Substitutions in a Nanobody Modelled against a Helix-Turn-Helix Domain Protein

The target is a helix-turn-helix domain-containing protein from Cupriavidus sp. amp6, a member of a fold family best known for binding DNA. The site considered here poses a mixed chemical problem. Acidic and basic side chains lie close together on its helices, so a charge on the binder that meets a partner may also sit near a like charge. Between them are small patches of alanine, leucine and valine, which offer greasy contact but little area, and several glutamines and an asparagine, which call for hydrogen bonds. A binder must therefore match charge, polarity and shape over short distances.

In this chapter both the structures and the effects on binding are computed, not measured, and whether any of these designs binds in reality is unknown. Residue numbers simply count along each chain as shown.

Target sequence: MKCTIELNDVEKRTLQELALGHPYEDFRARGQGMVLLDAGQRVHEIATQLDVSKKTVYNWMNAWREKGLCGLLNGHKGGRPRSLSEDM

The binder is a nanobody, a single antibody domain that presents three variable loops, CDR1 to CDR3.

Starting binder sequence: QVQLVESGGGLVQAGGSLRLSCAASESLSSLSKVGWFRQAPGPEREFVATIYIDTGGTYYRNSVKGRFTISRDNAKNTVYLQMNNMKPEDTAVYYCAAVLRGYSSSGRSPRYWGQGTQVTVSS

Here is the predicted structure of the unmutated complex.
């Protein structure tokens, strides 16, 4: 299977907005990763850039291919959204 | 069909600058994205930078961030790659690639490539 993602215009805009504005940091990272994949960046370099494992990036790709946005947002429950100040 | 013609390659000393041009045979507004890729001898083609035409968003491989800038001139149907503070590892054939805008929700529009322009950075 090729390690590439192609986004149509609507998907691209949605994921760019997710990357910038979602209250949860991990969803922002997922959006950014997907746009970088569409832009042509390789999984290894995305993992380094976003400080995640290659496995994590592959999981995002598989979730997107399987269920689209719903797949990408799956698995984040009960977590606290990032506030305007980081909450520890 | 979209034809892409790269120009602006050449020999430059380390630390120097070079600007590549990618002239498209159609209006840039008919394109979804335009990107620069490069290939050194032996390795596969690697991503350098992409500009998304509708949003103006730009994305870069990490190793060129802060040194390279992708931009466009809609009037000339041309996308540029300004390469500053160049290093010997930037030596490669640079290719322009473009994807047509899709009117359906499919992200499967054809991808078109230029023929490439050689960039050589000497130390």
């Amino acid at each position: 299977m090729k390690c590439t993602i192609e986004l149509n215009d609507v998907e691209k805009r949605t994921l760019q907005e997710l990357a910038l504005g979602h209250p949860y940091e991990d969803f922002r990272a997922r959006g950014q990763g997907m746009v970088l994949l569409d832009a042509g960046q390789r999984v290894h370099e995305i993992a380094t850039q976003l400080d995640v494992s290659k496995k994590t990036v592959y999981n995002w790709m598989n979730a997107w291919r399987e269920k689209g946005l719903c797949g990408l947002l799956n698995g984040h429950k009960g977590g606290r959204p990032r506030s305007l100040s980081e909450d520890m | 069909q979209v034809q892409l013609v790269e120009s602006g390659g050449g020999l430059v000393q380390a630390g120097g600058s070079l600007r590549l041009s990618c002239a498209a045979s159609e209006s840039l507004s008919s394109l979804s994205k335009v990107g620069w890729f490069r290939q050194a001898p032996g390795p596969e083609r690697e991503f350098v930078a992409t500009i998304y035409i509708d949003t103006g968003g730009t994305y870069y491989r990490n190793s060129v961030k802060g040194r390279f800038t992708i931009s466009r001139d809609n009037a000339k149907n041309t996308v540029y790659l300004q390469m500053n503070n160049m290093k010997p590892e930037d030596t490669a054939v640079y290719y322009c690639a473009a994807v047509l805008r899709g009117y359906s929700s499919s992200g499967r529009s054809p991808r078109y490539w230029g023929q490439g322009t050689q960039v050589t950075v000497s130390s």

In the starting model, Ser32 and Lys33 of CDR1 reach target Asp9, Lys12 and Asp38. Tyr52 and Tyr59 of CDR2 cover target Val35 and its neighbours, Thr50 rests on target Ala39, and Asp54 pairs with target Lys12 although target Asp9 is also near. In CDR3, Arg101 forms a salt bridge with target Asp9. Framework residues Phe47 and Arg61 add contacts to the target's Ala39 region and to its Glu45. Each mutant below is compared with the working design, which is replaced only when a mutant is predicted to be better.

1. The first mutant carries Y52V and T55L, both in CDR2, and the pair is predicted to be strongly damaging; the starting binder remains the working design. Tyr52 packs on target Lys12, Val35, Asp38 and Ala39 and hydrogen-bonds to Asp38 and to the backbone of Val35 and Ala39, whereas Thr55 only grazes target Gln16. With both substitutions the model finds no reliable placement. Valine has neither the ring nor the hydroxyl of tyrosine, which probably matters, but the pairing leaves the share of T55L open.

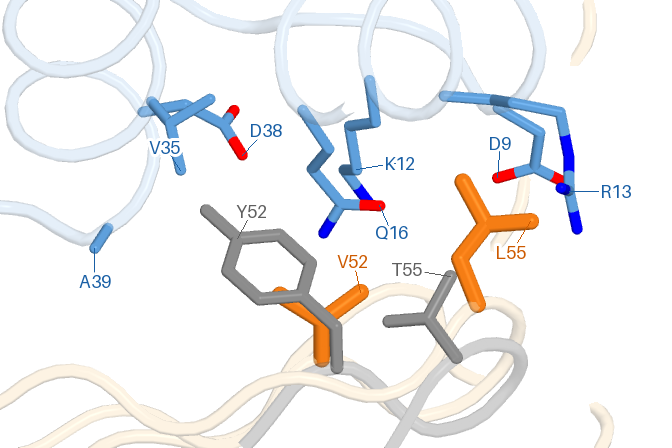
Close-up of Y52V and T55L, with the old side chains in gray, the new ones in orange and target residues, including Lys12, Val35, Asp38 and Ala39, in blue. These views use one predicted model apiece and draw its polar contacts as dashes; only those that persist from model to model count as bonds in the text.

2. The next mutant combines D54T and Y59D in CDR2 with R101I in CDR3. The combination is predicted to be strongly damaging, and the working design is unchanged. Before substitution, Asp54 pairs with target Lys12, Tyr59 packs on target Val35 and Leu36 and hydrogen-bonds to Gln16, and Arg101 forms a salt bridge with Asp9. Afterwards no dependable pose is left to read. The three substitutions together remove two charges that have partners and put a new charge against a greasy patch, a plausible cause that cannot be divided among them.

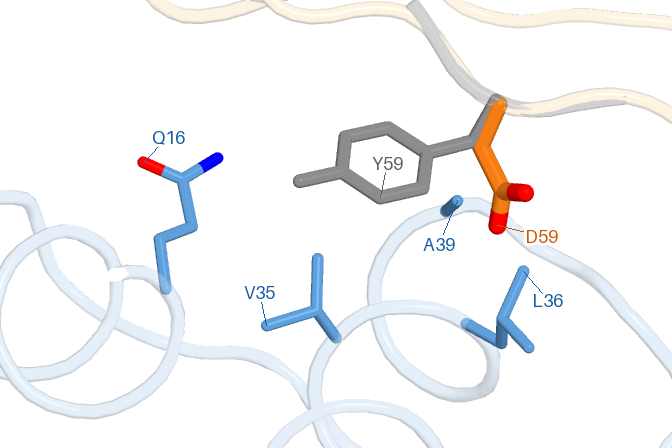
Close-up of Y59D, laid onto the earlier design's pose, with target residues Gln16, Val35, Leu36 and Ala39.

3. G107K places a lysine in CDR3, and this single substitution is predicted to be advantageous, so it enters the working design. Neither Gly107 nor Lys107 holds a steady contact with the target. The changes appear elsewhere: Tyr52 and Thr55 now pack on target Gln16, and the backbone of Gly102 hydrogen-bonds to target Asp9, while Tyr52 no longer packs on Asp38 and Asp54 leaves both Asp9 and Lys12. These contacts do not show how the lysine brings about the gain.

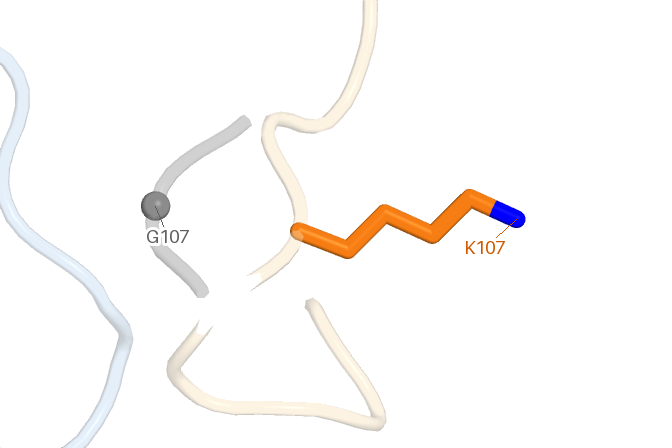
Close-up of G107K, with the old binder laid onto the new pose and no target residue close enough to be drawn.

4. R101K and S105H, both in CDR3, are together predicted to be tolerated, with no clear change in either direction, and they are not carried forward. In the working design Arg101 lies only at the edge of target Asp9, and Lys101 does the same. Ser105 makes a backbone hydrogen bond to target Asn8, which His105 replaces with a glancing contact. Lysine keeps the positive charge of arginine, which may be why so little changes at position 101.

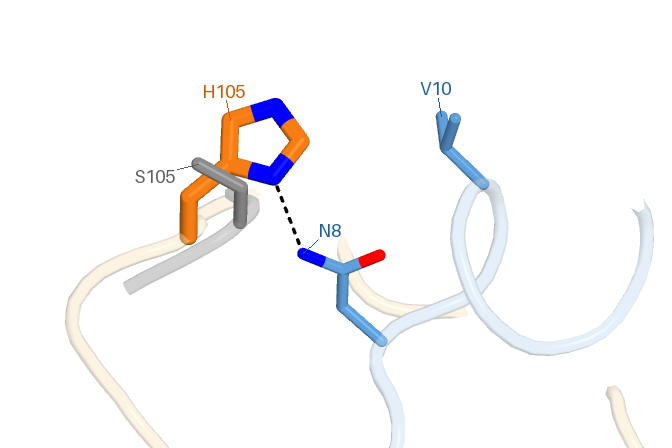
Close-up of S105H, with target residues Asn8 and Val10.

5. D54M, a single substitution in CDR2, is predicted to be strongly damaging, and the working design keeps its aspartate. There Asp54 forms a salt bridge with target Arg13. In the mutant the placement of the binder is no longer reliable. Methionine is uncharged and cannot answer the arginine, which is the likeliest reading of the loss.

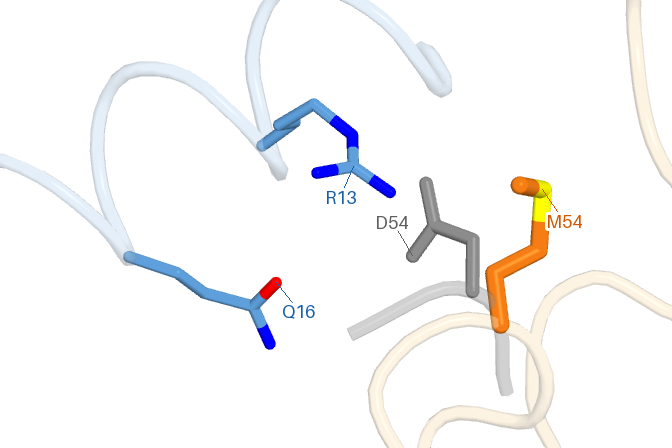
Close-up of D54M, with target residues Arg13 and Gln16.

6. T55Y and G57V in CDR2 are joined by R101K in CDR3, and the trio is predicted to be strongly damaging; none of it is kept. Thr55 packs on target Gln16 and hydrogen-bonds to it, while Gly57 and Arg101 make only marginal contacts, with Gln16 and Asp9 respectively. The mutant yields no trustworthy pose. Two larger side chains beside Gln16 may crowd the loop, though the trial does not separate them.

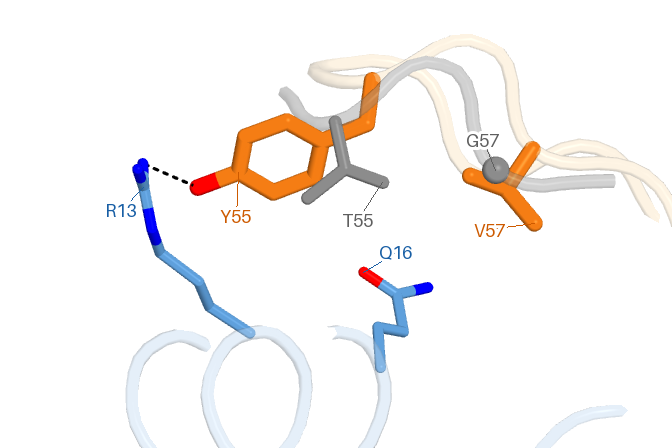
Close-up of T55Y and G57V, with target residues Arg13 and Gln16.

7. K33N in CDR1, Y59F in CDR2 and S105H in CDR3 are predicted to be strongly advantageous as a set, and all three join the working design. Lys33 had a salt bridge with target Asp38 but also sat against the like charge of target Lys12; Asn33 touches both only lightly. Phe59 keeps the packing on target Gln16 and Val35 and exchanges Leu36 for Leu20. His105 has no steady contact, and the earlier backbone hydrogen bond to Asn8 is gone. Elsewhere, Arg101 gains a salt bridge with target Asp9 and Arg111 a hydrogen bond to the backbone of Asp38, while Phe47 loses Gly40 and Tyr52 its hydrogen bond to the backbone of Ala39. Relief of the lysine-lysine repulsion may contribute, but no single substitution can be given the credit.

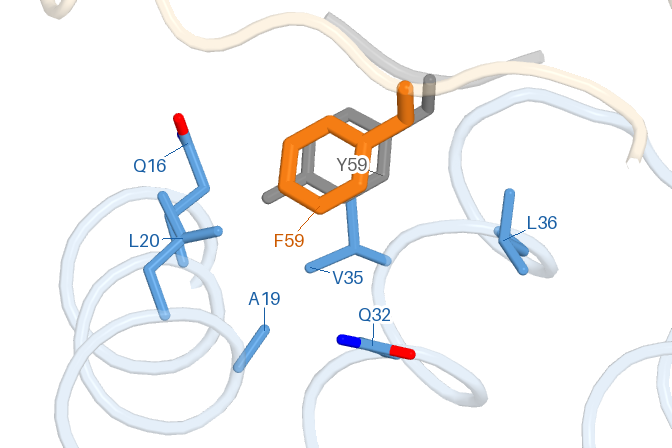
Close-up of Y59F, with target residues including Gln16, Leu20, Val35 and Leu36.

8. F59V, alone in CDR2, is predicted to be strongly damaging, so phenylalanine stays in the working design. Phe59 packs on target Gln16, Leu20 and Val35, and with valine the model loses a confident placement. Valine is greasy too, but it is smaller and has no ring, so the patch probably needs the area of an aromatic side chain.

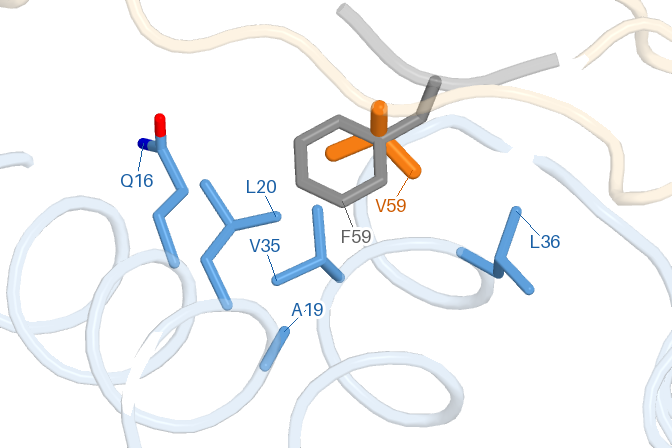
Close-up of F59V, with target residues including Gln16, Leu20 and Val35.

9. Y52F in CDR2 and S109K in CDR3 are together predicted to be strongly damaging, and neither is retained. Phe52 still packs on target Lys12, Gln16 and Val35, but the hydrogen bonds of Tyr52 to Asp38 and to the backbone of Val35 are lost. Position 109 has no steady contact before or after. The missing tyrosine hydroxyl is the probable cause, although an effect of S109K cannot be excluded.

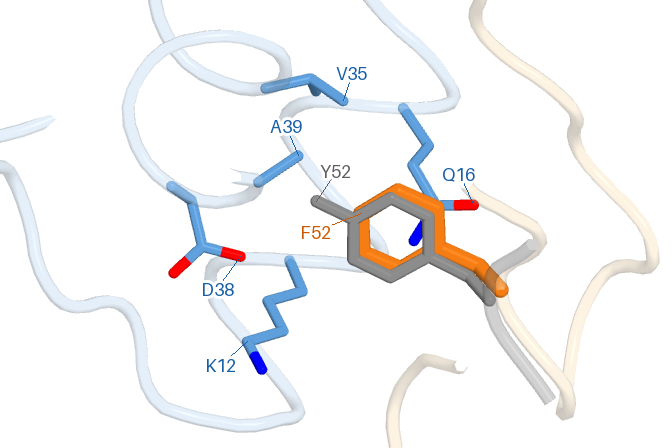
Close-up of Y52F, with target residues including Lys12, Gln16, Val35 and Asp38.

10. D54T, now tested by itself, is predicted to be strongly damaging, and the working design stands. The salt bridge from Asp54 to target Arg13 shrinks to a slight contact from Thr54, the pose shifts, and Arg108 in CDR3 no longer packs on target Glu6. Threonine is polar but carries no charge, which suggests that polarity alone is not enough here.

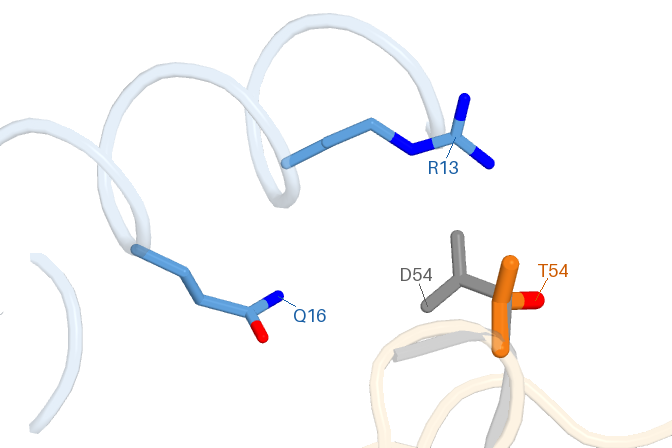
Close-up of D54T, with target residues Arg13 and Gln16.

11. T50L, a single substitution in CDR2, is predicted to be strongly damaging and is set aside. Thr50 packs on target Ala39, a small residue, and the leucine mutant gives no settled pose. Leucine is bulkier than threonine and may not fit in the same space.

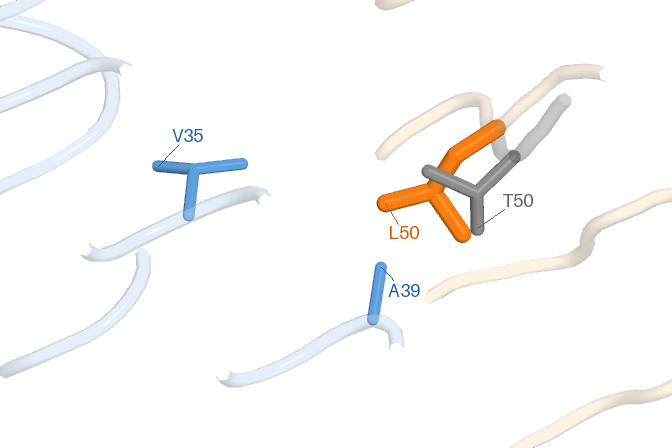
Close-up of T50L, with target residues Val35 and Ala39.

12. T55V, also a single substitution in CDR2, is predicted to be damaging, plainly though less severely than many of the mutants above, and Thr55 remains. Valine packs on target Arg13 and Gln16, so contact area is not what is lost. The hydrogen bond from Thr55 to Gln16 does disappear, and since valine has almost the same size as threonine, the absent hydroxyl is the likely reason.

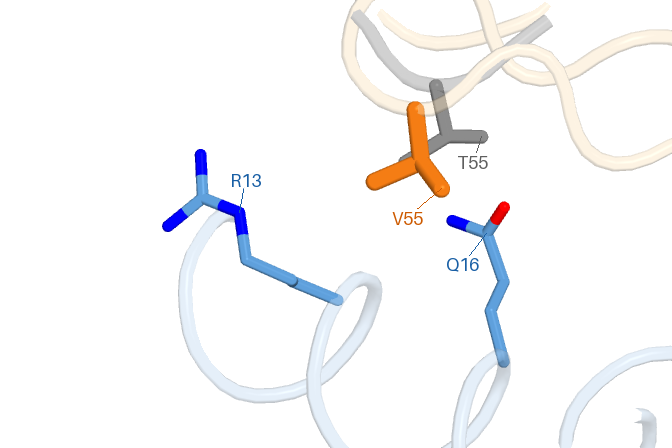
Close-up of T55V, with target residues Arg13 and Gln16.

13. R101K and G102K, neighbours in CDR3, are together predicted to be advantageous, and both enter the working design. Lys101 packs on target Asp9 where Arg101 had a salt bridge. Gly102 offered only a backbone hydrogen bond to Asp9; Lys102 keeps backbone hydrogen bonding there, packs on target Asn8 and adds a salt bridge with target Glu6. Asn62 also gains a hydrogen bond to target Gln49, while Asp54 loses its salt bridge with Arg13. The new charge pairing with Glu6 is a reasonable explanation, but the two substitutions are not tested apart.

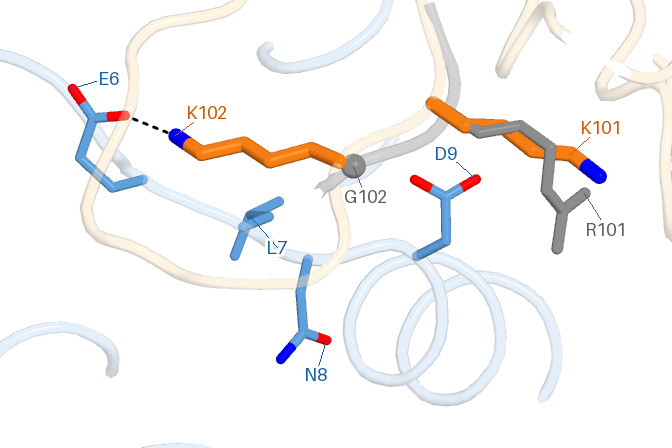
Close-up of R101K and G102K, with target residues Glu6, Leu7, Asn8 and Asp9.

14. S32T, a single substitution in CDR1, is predicted to be strongly damaging, and serine is retained. Ser32 hydrogen-bonds to target Asp9 and Lys12, but Thr32 only brushes Lys12. The hydrogen bond from Asn62 to Gln49 and one between the backbones of Lys102 and Asp9 are lost as well. Threonine keeps the hydroxyl, so its extra methyl group may be what the site does not accommodate.

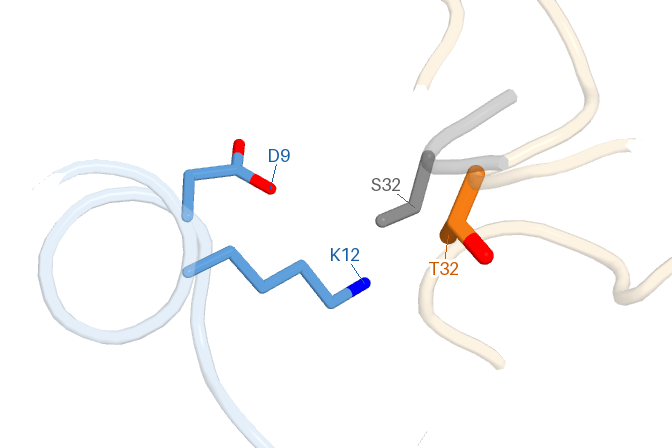
Close-up of S32T, with target residues Asp9 and Lys12.

15. Y52M in CDR2 and Y103I in CDR3 are predicted to be strongly damaging as a pair, and the working design is unaltered. Tyr52 packs on target Lys12, Gln16, Val35 and Asp38 and hydrogen-bonds to Asp38 and to the backbone of Val35, whereas Tyr103 makes only slight contact with Asn8. The mutant has no reliable pose. Methionine has some bulk but no ring or hydroxyl, so the loss at position 52 is the more likely cause, if not a proven one.

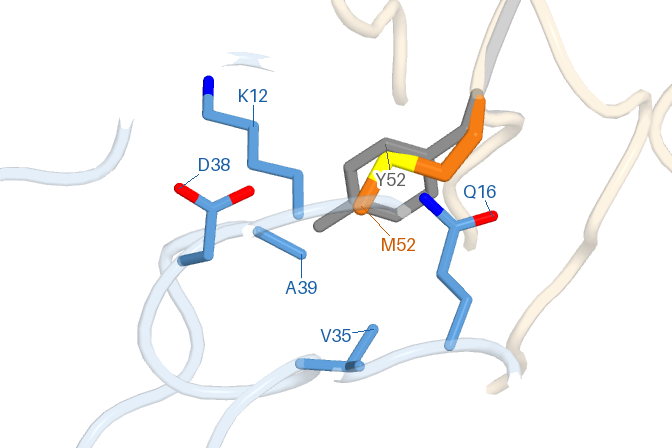
Close-up of Y52M, laid onto the earlier design's pose, with target residues including Lys12, Gln16, Val35 and Asp38.

16. T55S in CDR2, with Y103R and S104Y in CDR3, is predicted to be strongly damaging, and nothing is carried forward. The binder adopts a different pose. Ser55 hydrogen-bonds to target Gln41 instead of meeting Arg13 and Gln16 as Thr55 does, and positions 103 and 104, which had only light contacts with Asn8, now have none that last. Serine keeps a hydroxyl, so the contacts alone do not reveal which substitution moves the binder.

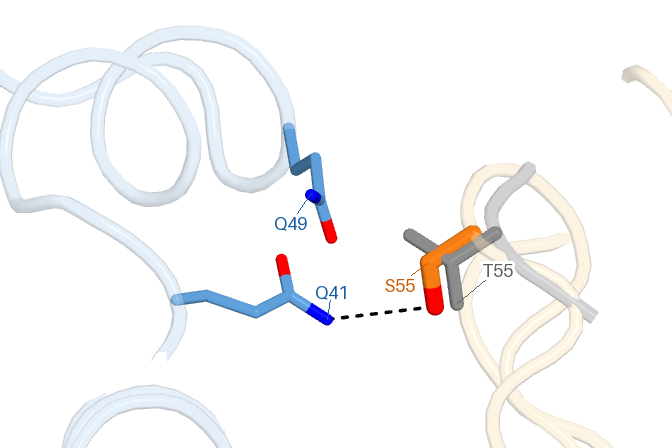
Close-up of T55S, with the old binder laid onto the new pose and target residues Gln41 and Gln49.

17. R108K, a single substitution in CDR3, is predicted to be strongly damaging, and arginine stays. Arg108 hydrogen-bonds to target Thr4 and both packs on and forms a salt bridge with Glu6; the lysine mutant has no confident pose. Because lysine carries the same charge, the larger head group of arginine probably matters too.

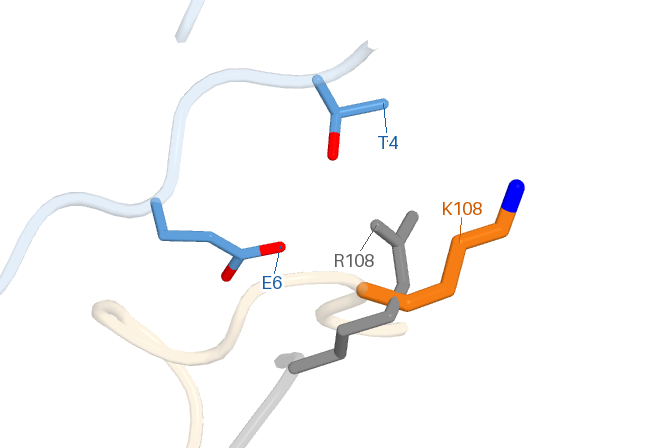
Close-up of R108K, laid onto the earlier design's pose, with target residues Thr4 and Glu6.

The best design overall is therefore the mutant from paragraph 13, which carries K33N, Y59F, R101K, G102K, S105H and G107K and is predicted to be far better than the starting binder.

Final binder sequence: QVQLVESGGGLVQAGGSLRLSCAASESLSSLSNVGWFRQAPGPEREFVATIYIDTGGTFYRNSVKGRFTISRDNAKNTVYLQMNNMKPEDTAVYYCAAVLKKYSHSKRSPRYWGQGTQVTVSS

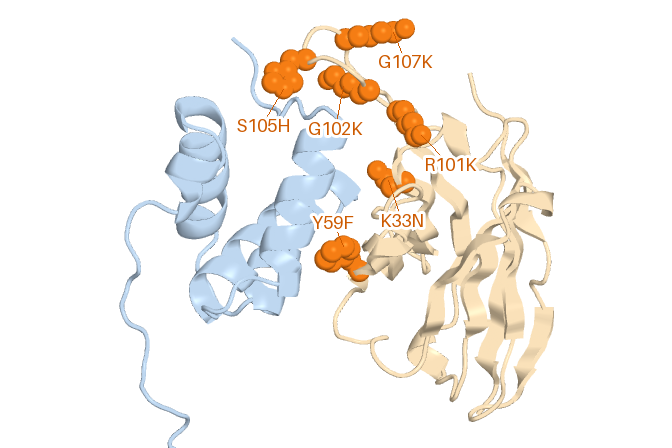
The whole final complex, with the target in pale blue, the binder in pale orange and the side chains that differ from the start as orange spheres.

Taken together, the predictions favor a binder whose CDR2 sets an aromatic surface and well-placed hydroxyls against the target's helices. Position 52 favors tyrosine, which covers target Lys12, Gln16 and Val35 and also hydrogen-bonds; valine, phenylalanine and methionine all do badly there, though each is tested alongside another substitution. Position 59 favors a large aromatic side chain against target Gln16, Leu20 and Val35. Valine fails there alone and aspartate fails in company, while phenylalanine arrives within a successful set. Threonine is favored at position 50, beside target Ala39, and at position 55, where losing the hydroxyl is costly and no replacement tried does well. In CDR1, serine at position 32 suits target Asp9 and Lys12 better than the slightly larger threonine.

Charge needs equal care. Aspartate at position 54 is favored over threonine and methionine, yet its salt bridge with target Arg13 is absent from the final model and target Asp9 lies close by, so its role there is less certain. In CDR3, arginine at position 108 is favored for target Thr4 and Glu6, and lysine does not replace it. Lysines at 101 and 102 suit the acidic Asp9 and Glu6 as a pair, and lysine at 107 helps for reasons the contacts do not show. Asparagine at 33 and histidine at 105 belong to a successful set, but their separate worth is unknown. What the predictions advise against is trimming the aromatic residues, removing the hydroxyl at position 55, adding bulk at positions 32 or 50, and assuming that residues of like charge are interchangeable.